# A minibinder against universal stress protein UspA

The target is universal stress protein UspA from Halobacteria.

Target sequence: MYTVLLAVDKEQRNVQKLADVVIDFPGSPEEKKAVIVNVEREFDTPDEGERVSSEDMFDASNIPKSVTMVKERLDSAGIETTIRREHGEPSDKILEIADVIDADNIVIGGKKRSPAGKALFGSVTQSVILEAERPVTVIQRE

Starting binder: GLSLKEALELLQEAFEQIVKEGKVKDKDLEFPNFQIDIIIDDKVGSYFFIKVDPSIVDKIFDFLKNNLSSAFKVEKIGDNIVRLQTPPN

The two are predicted to dock like this:
């Protein structure tokens, strides 16, 4: 069994390219398993209520359309696919879950940075690349 | 050897330089005409697949071959991909 963690954020443009990477990995659909990880980031601004944190407002059942688009494509290809919605720092959660499931590969979307910037990838993607200690496949979709 | 962080920095500097030298236009290095897909694997080596418009693939290949061959194995794949490879760790 080849287990792939797919990190999927809320962006819908070309998101199905991430599913296609898993479909195109060697092996039949039955030999692959996908775990889609979506991480809702902590609030960057103060909450309106003093007694409410970003954890208290998180709803794991509220699945972004981007995630369902990827799951539907993988399901249609016959690949066993599960969804894990998490709350916290995206790179930390992606790396934590990759360890928990013993992922054989992490598939993550990268965004092109402006030519005026010096980083090829955003900070989450770069942290995953540098810290995963397992195969990482980065697909630029925008 | 070359760390992954150093490899990413060298690659970014190379793209900035090829535009500065006028060999390709800045817009030729923008999505959807330009993509970099990466496979990071310590056991088999890391691969960078630089997908470009066929009209500039030779310019990209020649530049990267001439400037990055000390750090990467540089190959042209088909008519639109330049592949860089680091050795396995």
């Amino acid at each position: 069994m080849y287990t792939v963690l797919l990190a999927v954020d809320k962006e819908q443009r070309n998101v199905q390219k991430l599913a296609d990477v898993v479909i195109d990995f060697p092996g039949s659909p039955e030999e692959k398993k996908a775990v889609i990880v979506n991480v809702e980031r902590e609030f960057d601004t103060p909450d309106e209520g003093e007694r409410v944190s970003s954890e208290d407002m998180f709803d794991a059942s509220n699945i972004p359309k981007s995630v369902t688009m990827v799951k539907e494509r993988l399901d249609s290809a016959g690949i066993e696919t599960t969804i894990r919605r998490e709350h916290g720092e995206p790179s930390d959660k992606i790396l934590e879950i990759a360890d928990v499931i013993d992922a054989d590969n992490i598939v993550i979307g990268g965004k092109k940075r402006s030519p005026a910037g010096k980083a090829l990838f955003g900070s989450v993607t770069q942290s995953v690349i540098l810290e995963a200690e397992r195969p990482v496949t980065v697909i630029q979709r925008e | 050897g070359l760390s992954l962080k150093e490899a990413l920095e060298l690659l970014q500097e190379a793209f900035e330089q090829i535009v500065k030298e006028g060999k390709v236009k800045d817009k030729d290095l923008e999505f959807p005409n330009f993509q970099i897909d990466i496979i990071i694997d310590d056991k088999v080596g890391s691969y960078f697949f630089i997908k470009v418009d066929p009209s500039i693939v030779d310019k990209i290949f020649d530049f990267l071959k001439n400037n990055l061959s000390s750090a990467f194995k540089v190959e042209k794949i088909g008519d639109n991909i330049v592949r860089l490879q680091t050795p396995p760790n």

Every structure and every effect on binding described here is computed, not measured in an experiment.

## The first strand and the loop before it

Step 1 makes the substitutions p.Asp37Tyr and p.Ile38Val in the binder's first strand, and binding is expected to stay about the same. Tyr37 gives up the aspartate's hydrogen bond to the backbone of target Gln140 but adds contact with target Thr137. Val38, like isoleucine a branched hydrophobic residue suited to strands, still meets target Phe121 and pairs with the backbone of target Val138. The starting design remains the parent, the best so far, on which the next step builds.

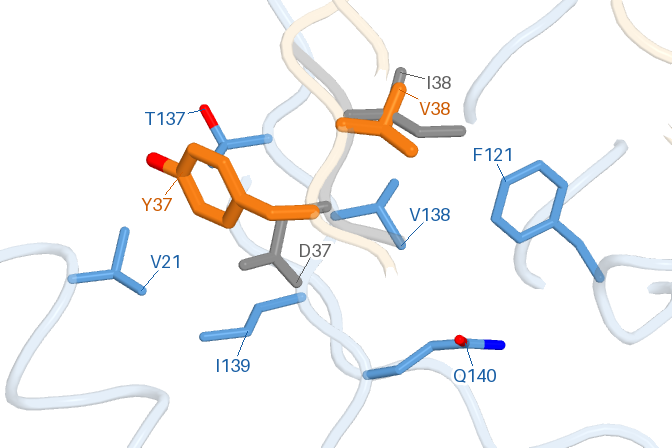
Substitutions p.Asp37Tyr and p.Ile38Val, with old side chains gray, new ones orange and target residues, including Phe121, Thr137 and Val138, blue. The close-ups each come from a single predicted structure, whose polar contacts are dashed; the text goes by what most predictions agree on, which may be fewer bonds.

Step 2, p.Gln35Asp with p.Ile38Gln, is expected to give a far weaker binder. No reliable bound arrangement emerges. In the parent, Gln35 only grazes the target, whereas Ile38 lies against target Phe121 and Val138. A polar amide plausibly suits that hydrophobic patch poorly, although the new charge at binder position 35 may also contribute.

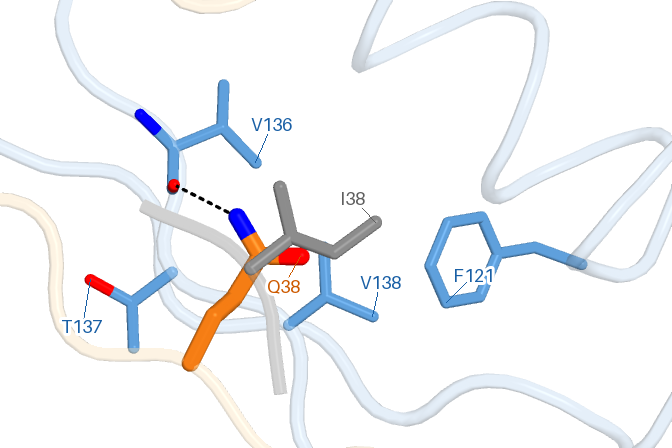
Substitution p.Ile38Gln with target Phe121, Val136, Thr137 and Val138.

Step 3 combines p.Glu9Asp in the first helix with p.Glu30Ile in the loop, and a far stronger binder is expected. Where Glu30 only brushes target Lys112, Ile30 rests against target Lys112, Gln140, Arg141 and Glu142. Asp9 scarcely reaches target Gln126, but binder Lys5 gains target Leu130, and binder Leu8 gains target Phe121 and Gln126. Removing a negative charge near target Glu142 may help the loop settle, though neither substitution is tested alone.

This design becomes the parent. Its backbone pairing differs from the start: binder Phe31, Ile36 and Ile38 now bond to target Gln140, Val138 and Val136, respectively.

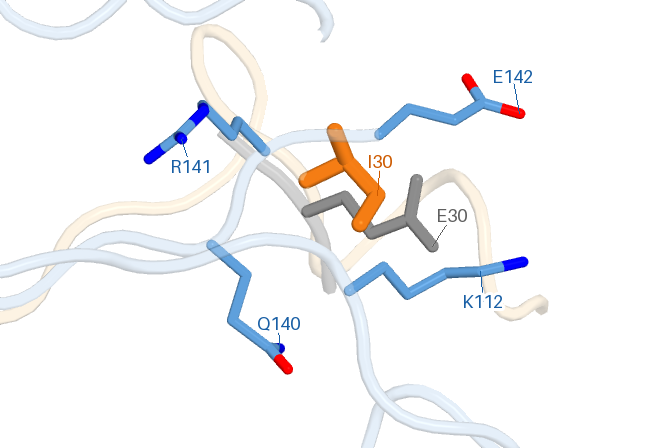
Substitution p.Glu30Ile with target Lys112, Gln140, Arg141 and Glu142, the old binder superimposed on the new pose.

## Hydrophobic positions in helix, strand and loop

With p.Leu4Phe and p.Leu11Ala, both in the first helix, the design of step 4 is expected to be a far weaker binder. Phe4 still meets target Ile129 and Leu130, but Ala11 loses the leucine's contact with target Phe121, and the binder shifts. A gap beside that aromatic ring, extra bulk at binder position 4, or both could be responsible.

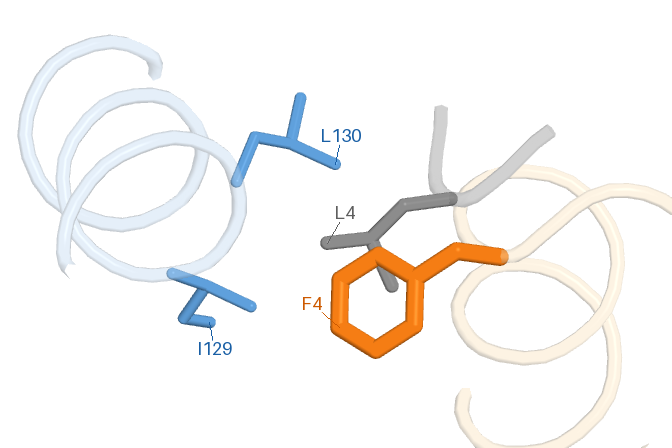
Substitution p.Leu4Phe beside target Ile129 and Leu130.

Step 5 places p.Gln35Tyr and p.Ile36Tyr in the strand, with far weaker binding expected. Binder residue 35 leaves target Thr137 and Ile139 for Gln140. Tyr36 stays against target Leu120 and Phe121 and bonds to the former's backbone, but no longer pairs with target Val138. The binder moves, suggesting that the strand cannot hold these larger rings in its former alignment.

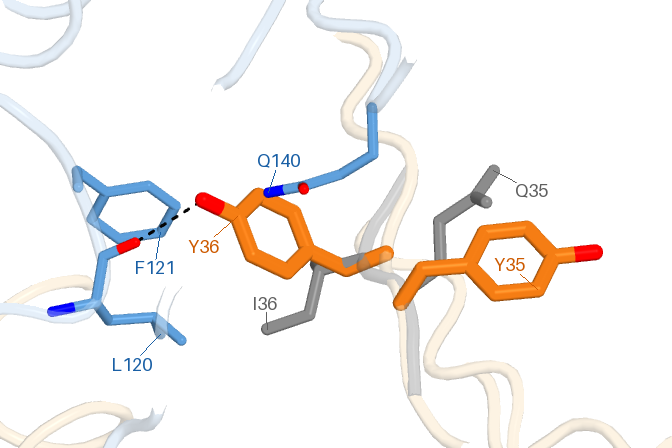
Substitutions p.Gln35Tyr and p.Ile36Tyr with target Leu120, Phe121 and Gln140, the old binder superimposed on the new pose.

In step 6, the loop substitutions p.Ile30Lys and p.Phe31Tyr leave expected binding essentially unchanged. Tyr31 keeps the ring's contacts with target Lys17, Asp20, Val21 and Ile139 and adds hydrogen bonds to target Lys17, Asp20 and Asp24. Of the isoleucine's partners, Lys30 retains only target Glu142. Gain and loss may cancel, and the parent stays.

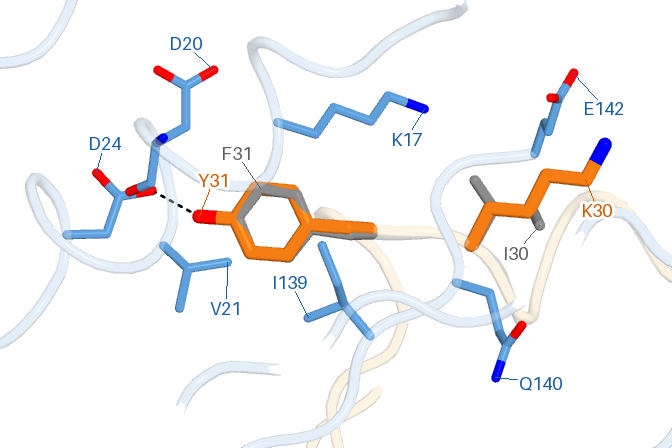
Substitutions p.Ile30Lys and p.Phe31Tyr with target Lys17, Asp20, Asp24 and Glu142.

A far weaker binder is expected from the next pair.

Step 7 introduces p.Phe31Arg and p.Ile38Pro, and the result is expected to be a far weaker binder. It cannot be placed on the target with confidence. Arginine brings a charge where the parent's ring covers target Val21 and Ile139, while proline lacks the amide hydrogen used in strand pairing and could disturb the bond to target Val136.

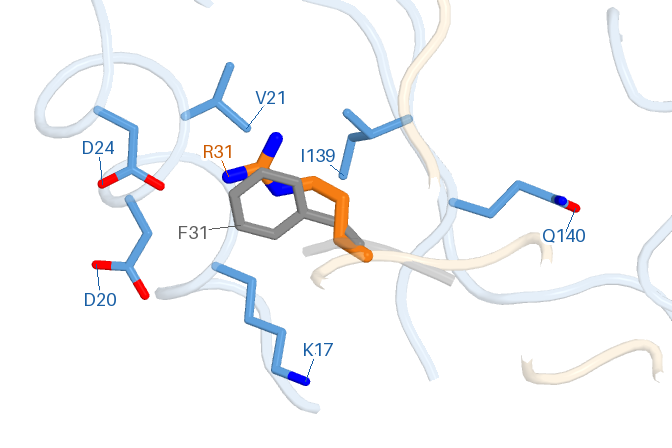
Substitution p.Phe31Arg with target Lys17, Val21 and Ile139, the variant superimposed on the parent's pose.

Step 8 trims the binder with p.Leu4Val and p.Ile38Val and is expected to yield an equally good binder, or nearly so. Val4 keeps target Leu130 but loses Ile129, while Val38 preserves both contact with target Ile129 and the backbone bond to target Val136. Both sites appear to accept a smaller hydrophobic group, but neither change is kept.

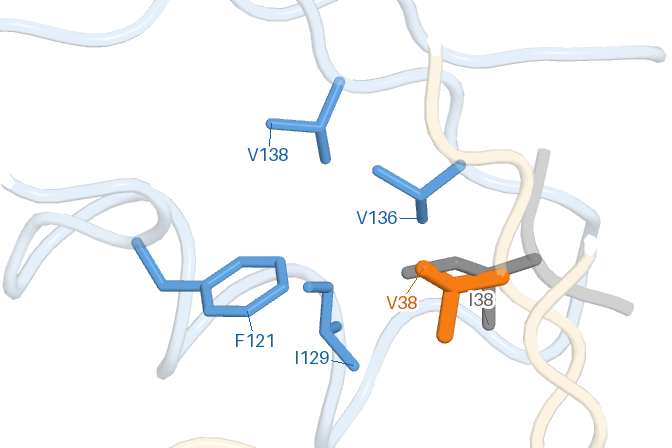
Substitution p.Ile38Val with target Phe121, Ile129, Val136 and Val138.

## The first helix and the loop that follows

Step 9 pairs p.Asp9Phe with p.Asp26Leu, for which the expectation is a far weaker binder. There is no dependable pose to inspect. In the parent's loop, Asp26 touches target Pro115 and Ala116 and hydrogen-bonds to the latter's backbone, which a leucine side chain cannot do. Phe9 also adds a large ring where aspartate hardly meets the target, so the cause remains open.

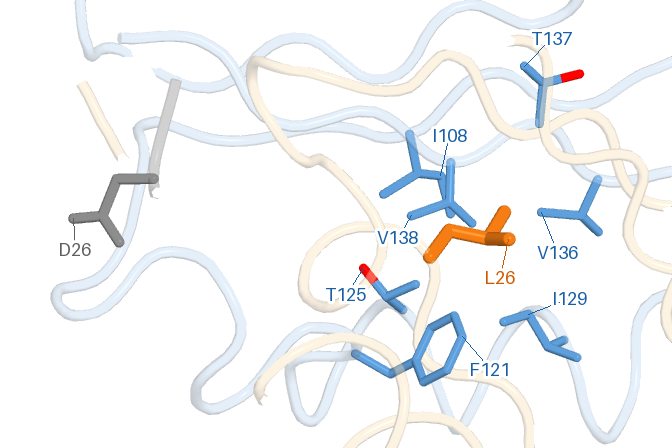
Substitution p.Asp26Leu, the variant superimposed on the parent's pose, with target Ile108, Phe121, Thr125 and Ile129 among the residues drawn.

In step 10, p.Leu4Arg and p.Glu16Ile are expected to make a weaker binder. Arg4 exchanges hydrophobic contact with target Ile129 and Leu130 for hydrogen bonds to the backbone of target Ile129 and Arg134. Binder residue 16 moves from target Lys118 to Ala116. The pose shifts and binder Leu8 loses target Phe121 and Gln126, a cost the new bonds apparently do not repay.

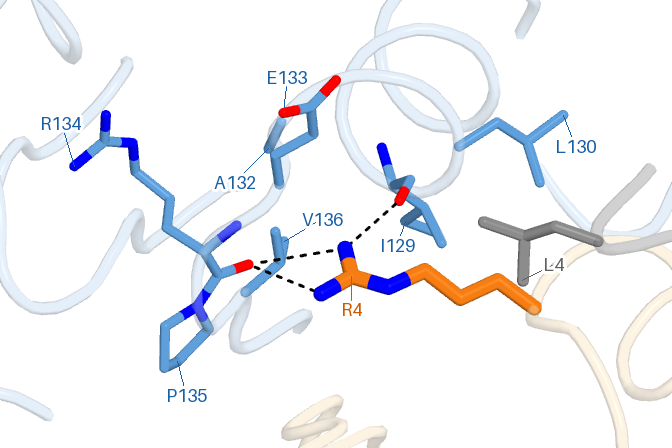
Substitution p.Leu4Arg with target Ile129, Leu130 and Arg134.

Step 11 alters the same helix with p.Gln12Ser and p.Phe15Trp, and little change in binding is expected. The shorter Ser12 loses the glutamine's hydrogen bonds to the backbone of target Leu120 and Phe121. Trp15 lies against target Leu120 as phenylalanine does. New contacts, from binder Leu11 to target Leu120 and binder Ile38 to target Phe121, may compensate. The parent is retained.

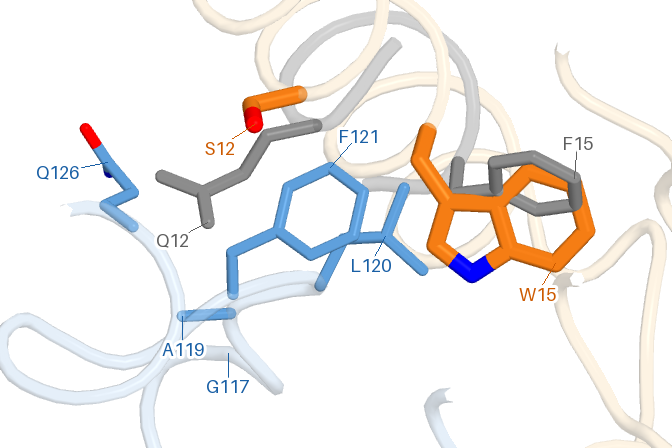
Substitutions p.Gln12Ser and p.Phe15Trp with target Ala119, Leu120 and Phe121.

Carrying p.Leu29Asn and p.Phe31Gln, the design of step 12 is expected to be a weaker binder. Asn29 only skims the target loop where leucine rests on target Ala116. Gln31 leaves the ring's site around target Val21 and Ile139, and the backbone bond to target Gln140 passes to binder Phe34. The polar replacements probably seat the binder's loop less well.

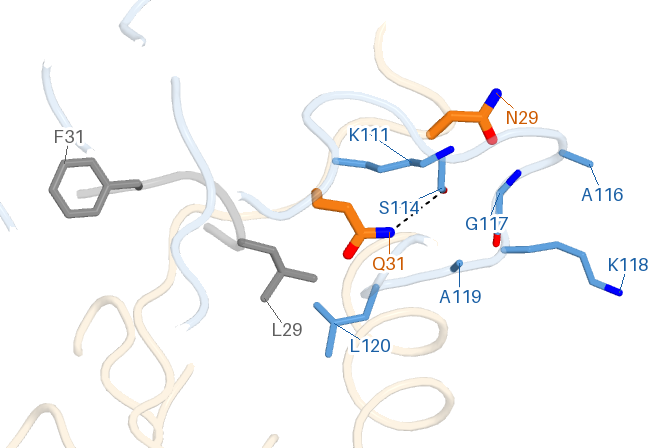
Substitutions p.Leu29Asn and p.Phe31Gln with target Ser114, Ala116 and Gly117, the old binder superimposed on the new pose.

## Where helix and strand meet the target together

Step 13 joins p.Leu4Val to p.Phe34Trp, and expected binding falls sharply. Val4 again keeps only target Leu130. Trp34 loses the phenylalanine's contact with target Leu120 and just brushes target Gln140, while the binder shifts and its Leu8 leaves target Phe121. Since Val4 is tolerated in step 8, the bulky indole is the likelier cause.

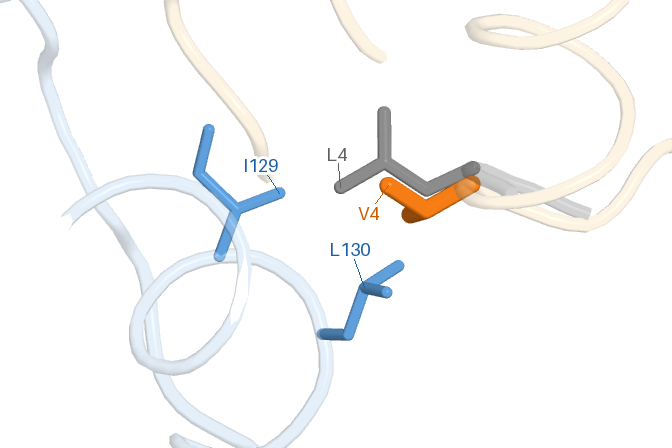
Substitution p.Leu4Val with target Ile129 and Leu130, the old binder superimposed on the new pose.

Step 14, p.Leu8Pro with p.Asp37Leu, is expected to bind about as well as the parent, which stays. Pro8 retains target Phe121 and Gln126 but loses Ile129 and Leu130, and binder Asp9 gains a hydrogen bond to target Gln126. Binder residue 37 remains peripheral. Proline usually disturbs a helix, and the contacts do not fully explain its tolerance here.

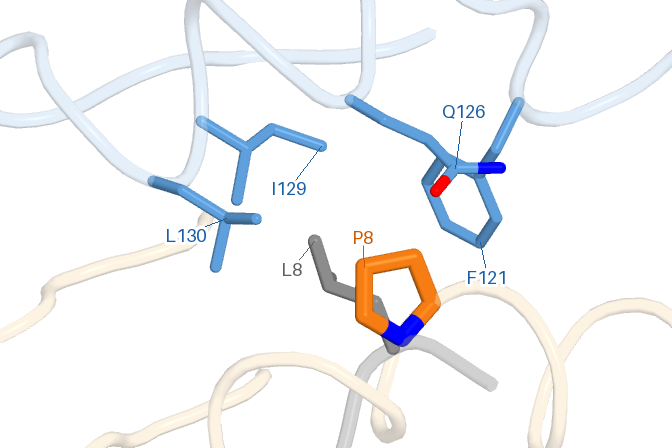
Substitution p.Leu8Pro with target Phe121, Gln126, Ile129 and Leu130.

For p.Gln12Thr and p.Ile40Leu in step 15, the expectation is a comparable binder, and neither is carried forward. Thr12, like serine, forgoes the bonds to the backbone of target Leu120 and Phe121, which suggests that they are dispensable. In the loop after the binder's strand, residue 40 trades target Ile129 for Glu133.

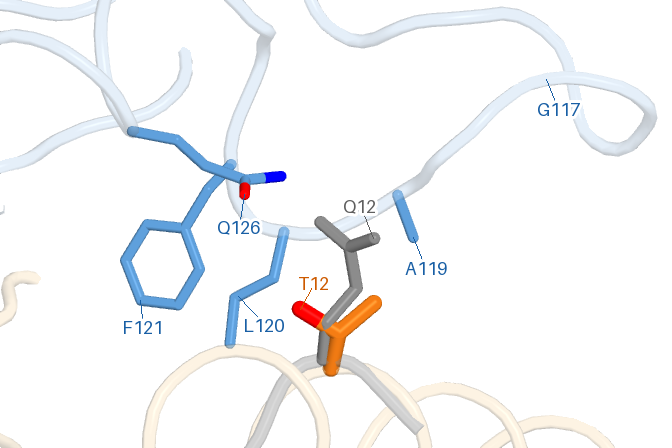
Substitution p.Gln12Thr with target Ala119, Leu120 and Phe121.

Step 16 puts p.Gln35Lys and p.Asp37Thr in the strand and is expected to produce a far weaker binder. Lys35 keeps target Thr137 but exchanges Ile139 for Val21, and the formerly peripheral residue 37 now hydrogen-bonds to target Thr137. Meanwhile binder Leu29 loses its bond to target Gln140, and binder Ile30 loses target Arg141. A charge beside hydrophobic surface and a disturbed loop may outweigh the added bond.

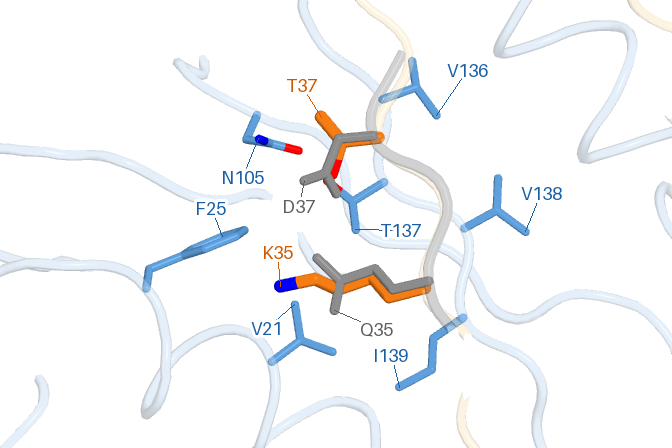
Substitutions p.Gln35Lys and p.Asp37Thr with target Val21, Thr137 and Ile139.

## The flanking loops and the rim of the interface

With p.Phe31Tyr and p.Ile40Pro, the design of step 17 is expected to be a stronger binder, and it becomes the parent. Tyr31 preserves the ring's contacts and the pairing with target Gln140. It adds hydrogen bonds to target Asp24 and the backbone of target Asp20, both natural partners for a hydroxyl, and its own backbone bonds to target Lys17. Binder residue 40 moves from target Ile129 to Arg134. Tyrosine brings no net gain in step 6, so the difference may lie in keeping Ile30, adding Pro40, or both.

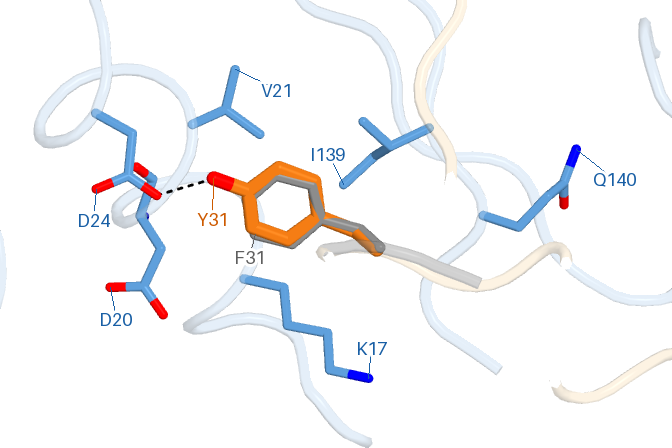
Substitution p.Phe31Tyr with target Lys17, Asp20, Val21, Asp24, Ile139 and Gln140.

Step 18 applies p.Gln12Ile and p.Tyr31Lys to the new parent, and a weaker binder is expected. Ile12 touches target Phe121 without the glutamine's hydrogen bonds. Lys31 loses the whole tyrosine network and only grazes target Glu142. Because binder position 12 tolerates serine and threonine, loss of the ring is the more probable cause.

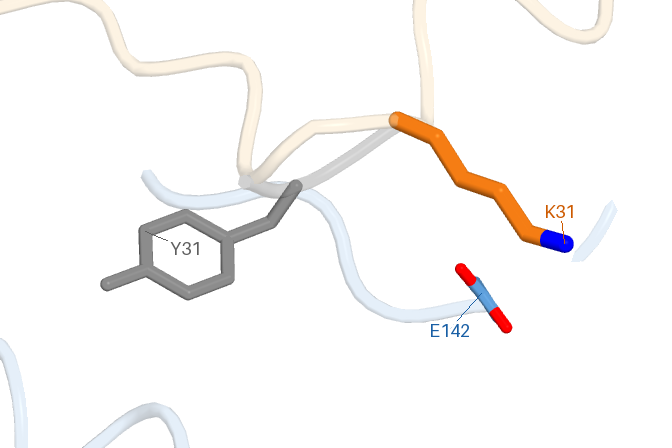
Substitution p.Tyr31Lys with target Glu142, the old binder superimposed on the new pose.

In step 19, p.Leu4Arg and p.Gln35Ala leave expected binding much as it is, and the parent stands. Arg4 retains contact with target Leu130 and bonds to the backbone of target Ile129, Leu130 and Ala132. Ala35 largely withdraws from target Thr137 and Ile139, while binder Asp37 gains a hydrogen bond to that threonine. The new bonds may offset the lost packing.

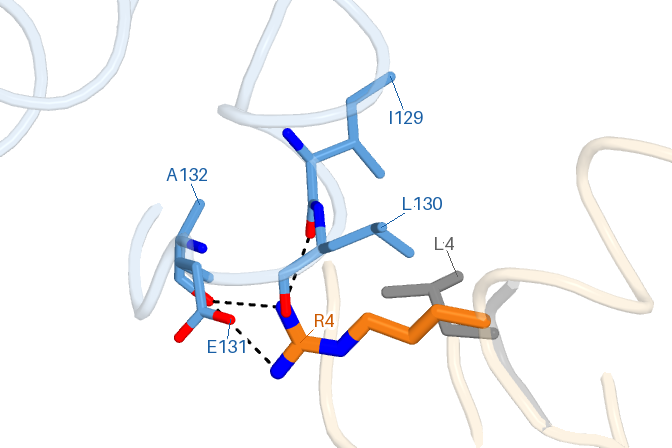
Substitution p.Leu4Arg with target Ile129, Leu130, Glu131 and Ala132.

## The interface as a whole

The best design is that of step 17, carrying p.Glu9Asp, p.Glu30Ile, p.Phe31Tyr and p.Ile40Pro. Its interface is modelled with confidence, and it is expected to be a far stronger binder than the start.

Final binder: GLSLKEALDLLQEAFEQIVKEGKVKDKDLIYPNFQIDIIPDDKVGSYFFIKVDPSIVDKIFDFLKNNLSSAFKVEKIGDNIVRLQTPPN

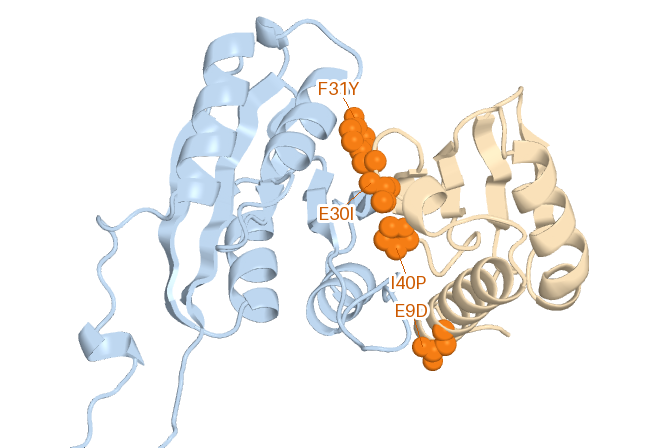
The final complex, with the target pale blue, the binder pale orange and side chains that differ from the start as orange spheres.

The predictions favor a binder whose positions 31, 36 and 38 pair with the backbone of target Gln140, Val138 and Val136. Binder position 31 prefers an aromatic ring, with tyrosine also reaching target Asp24, and the best designs place isoleucine beside it at 30. Hydrophobic side chains at binder positions 4, 8, 11, 15, 34, 36 and 38 cover target Leu120, Phe121, Ile129 and Leu130, with isoleucine or valine serving at 38. Binder positions 4, 12, 37 and 40 allow some variety.

Because substitutions come in pairs, the cautions are inferences. The predictions disfavor non-aromatic polar or charged residues at binder position 31, glutamine or proline at 38, larger rings at 34 to 36, a charge at 35, and loss of Leu11 or Asp26. They do not reliably reward extra hydrogen bonds when existing packing or backbone pairing is given up.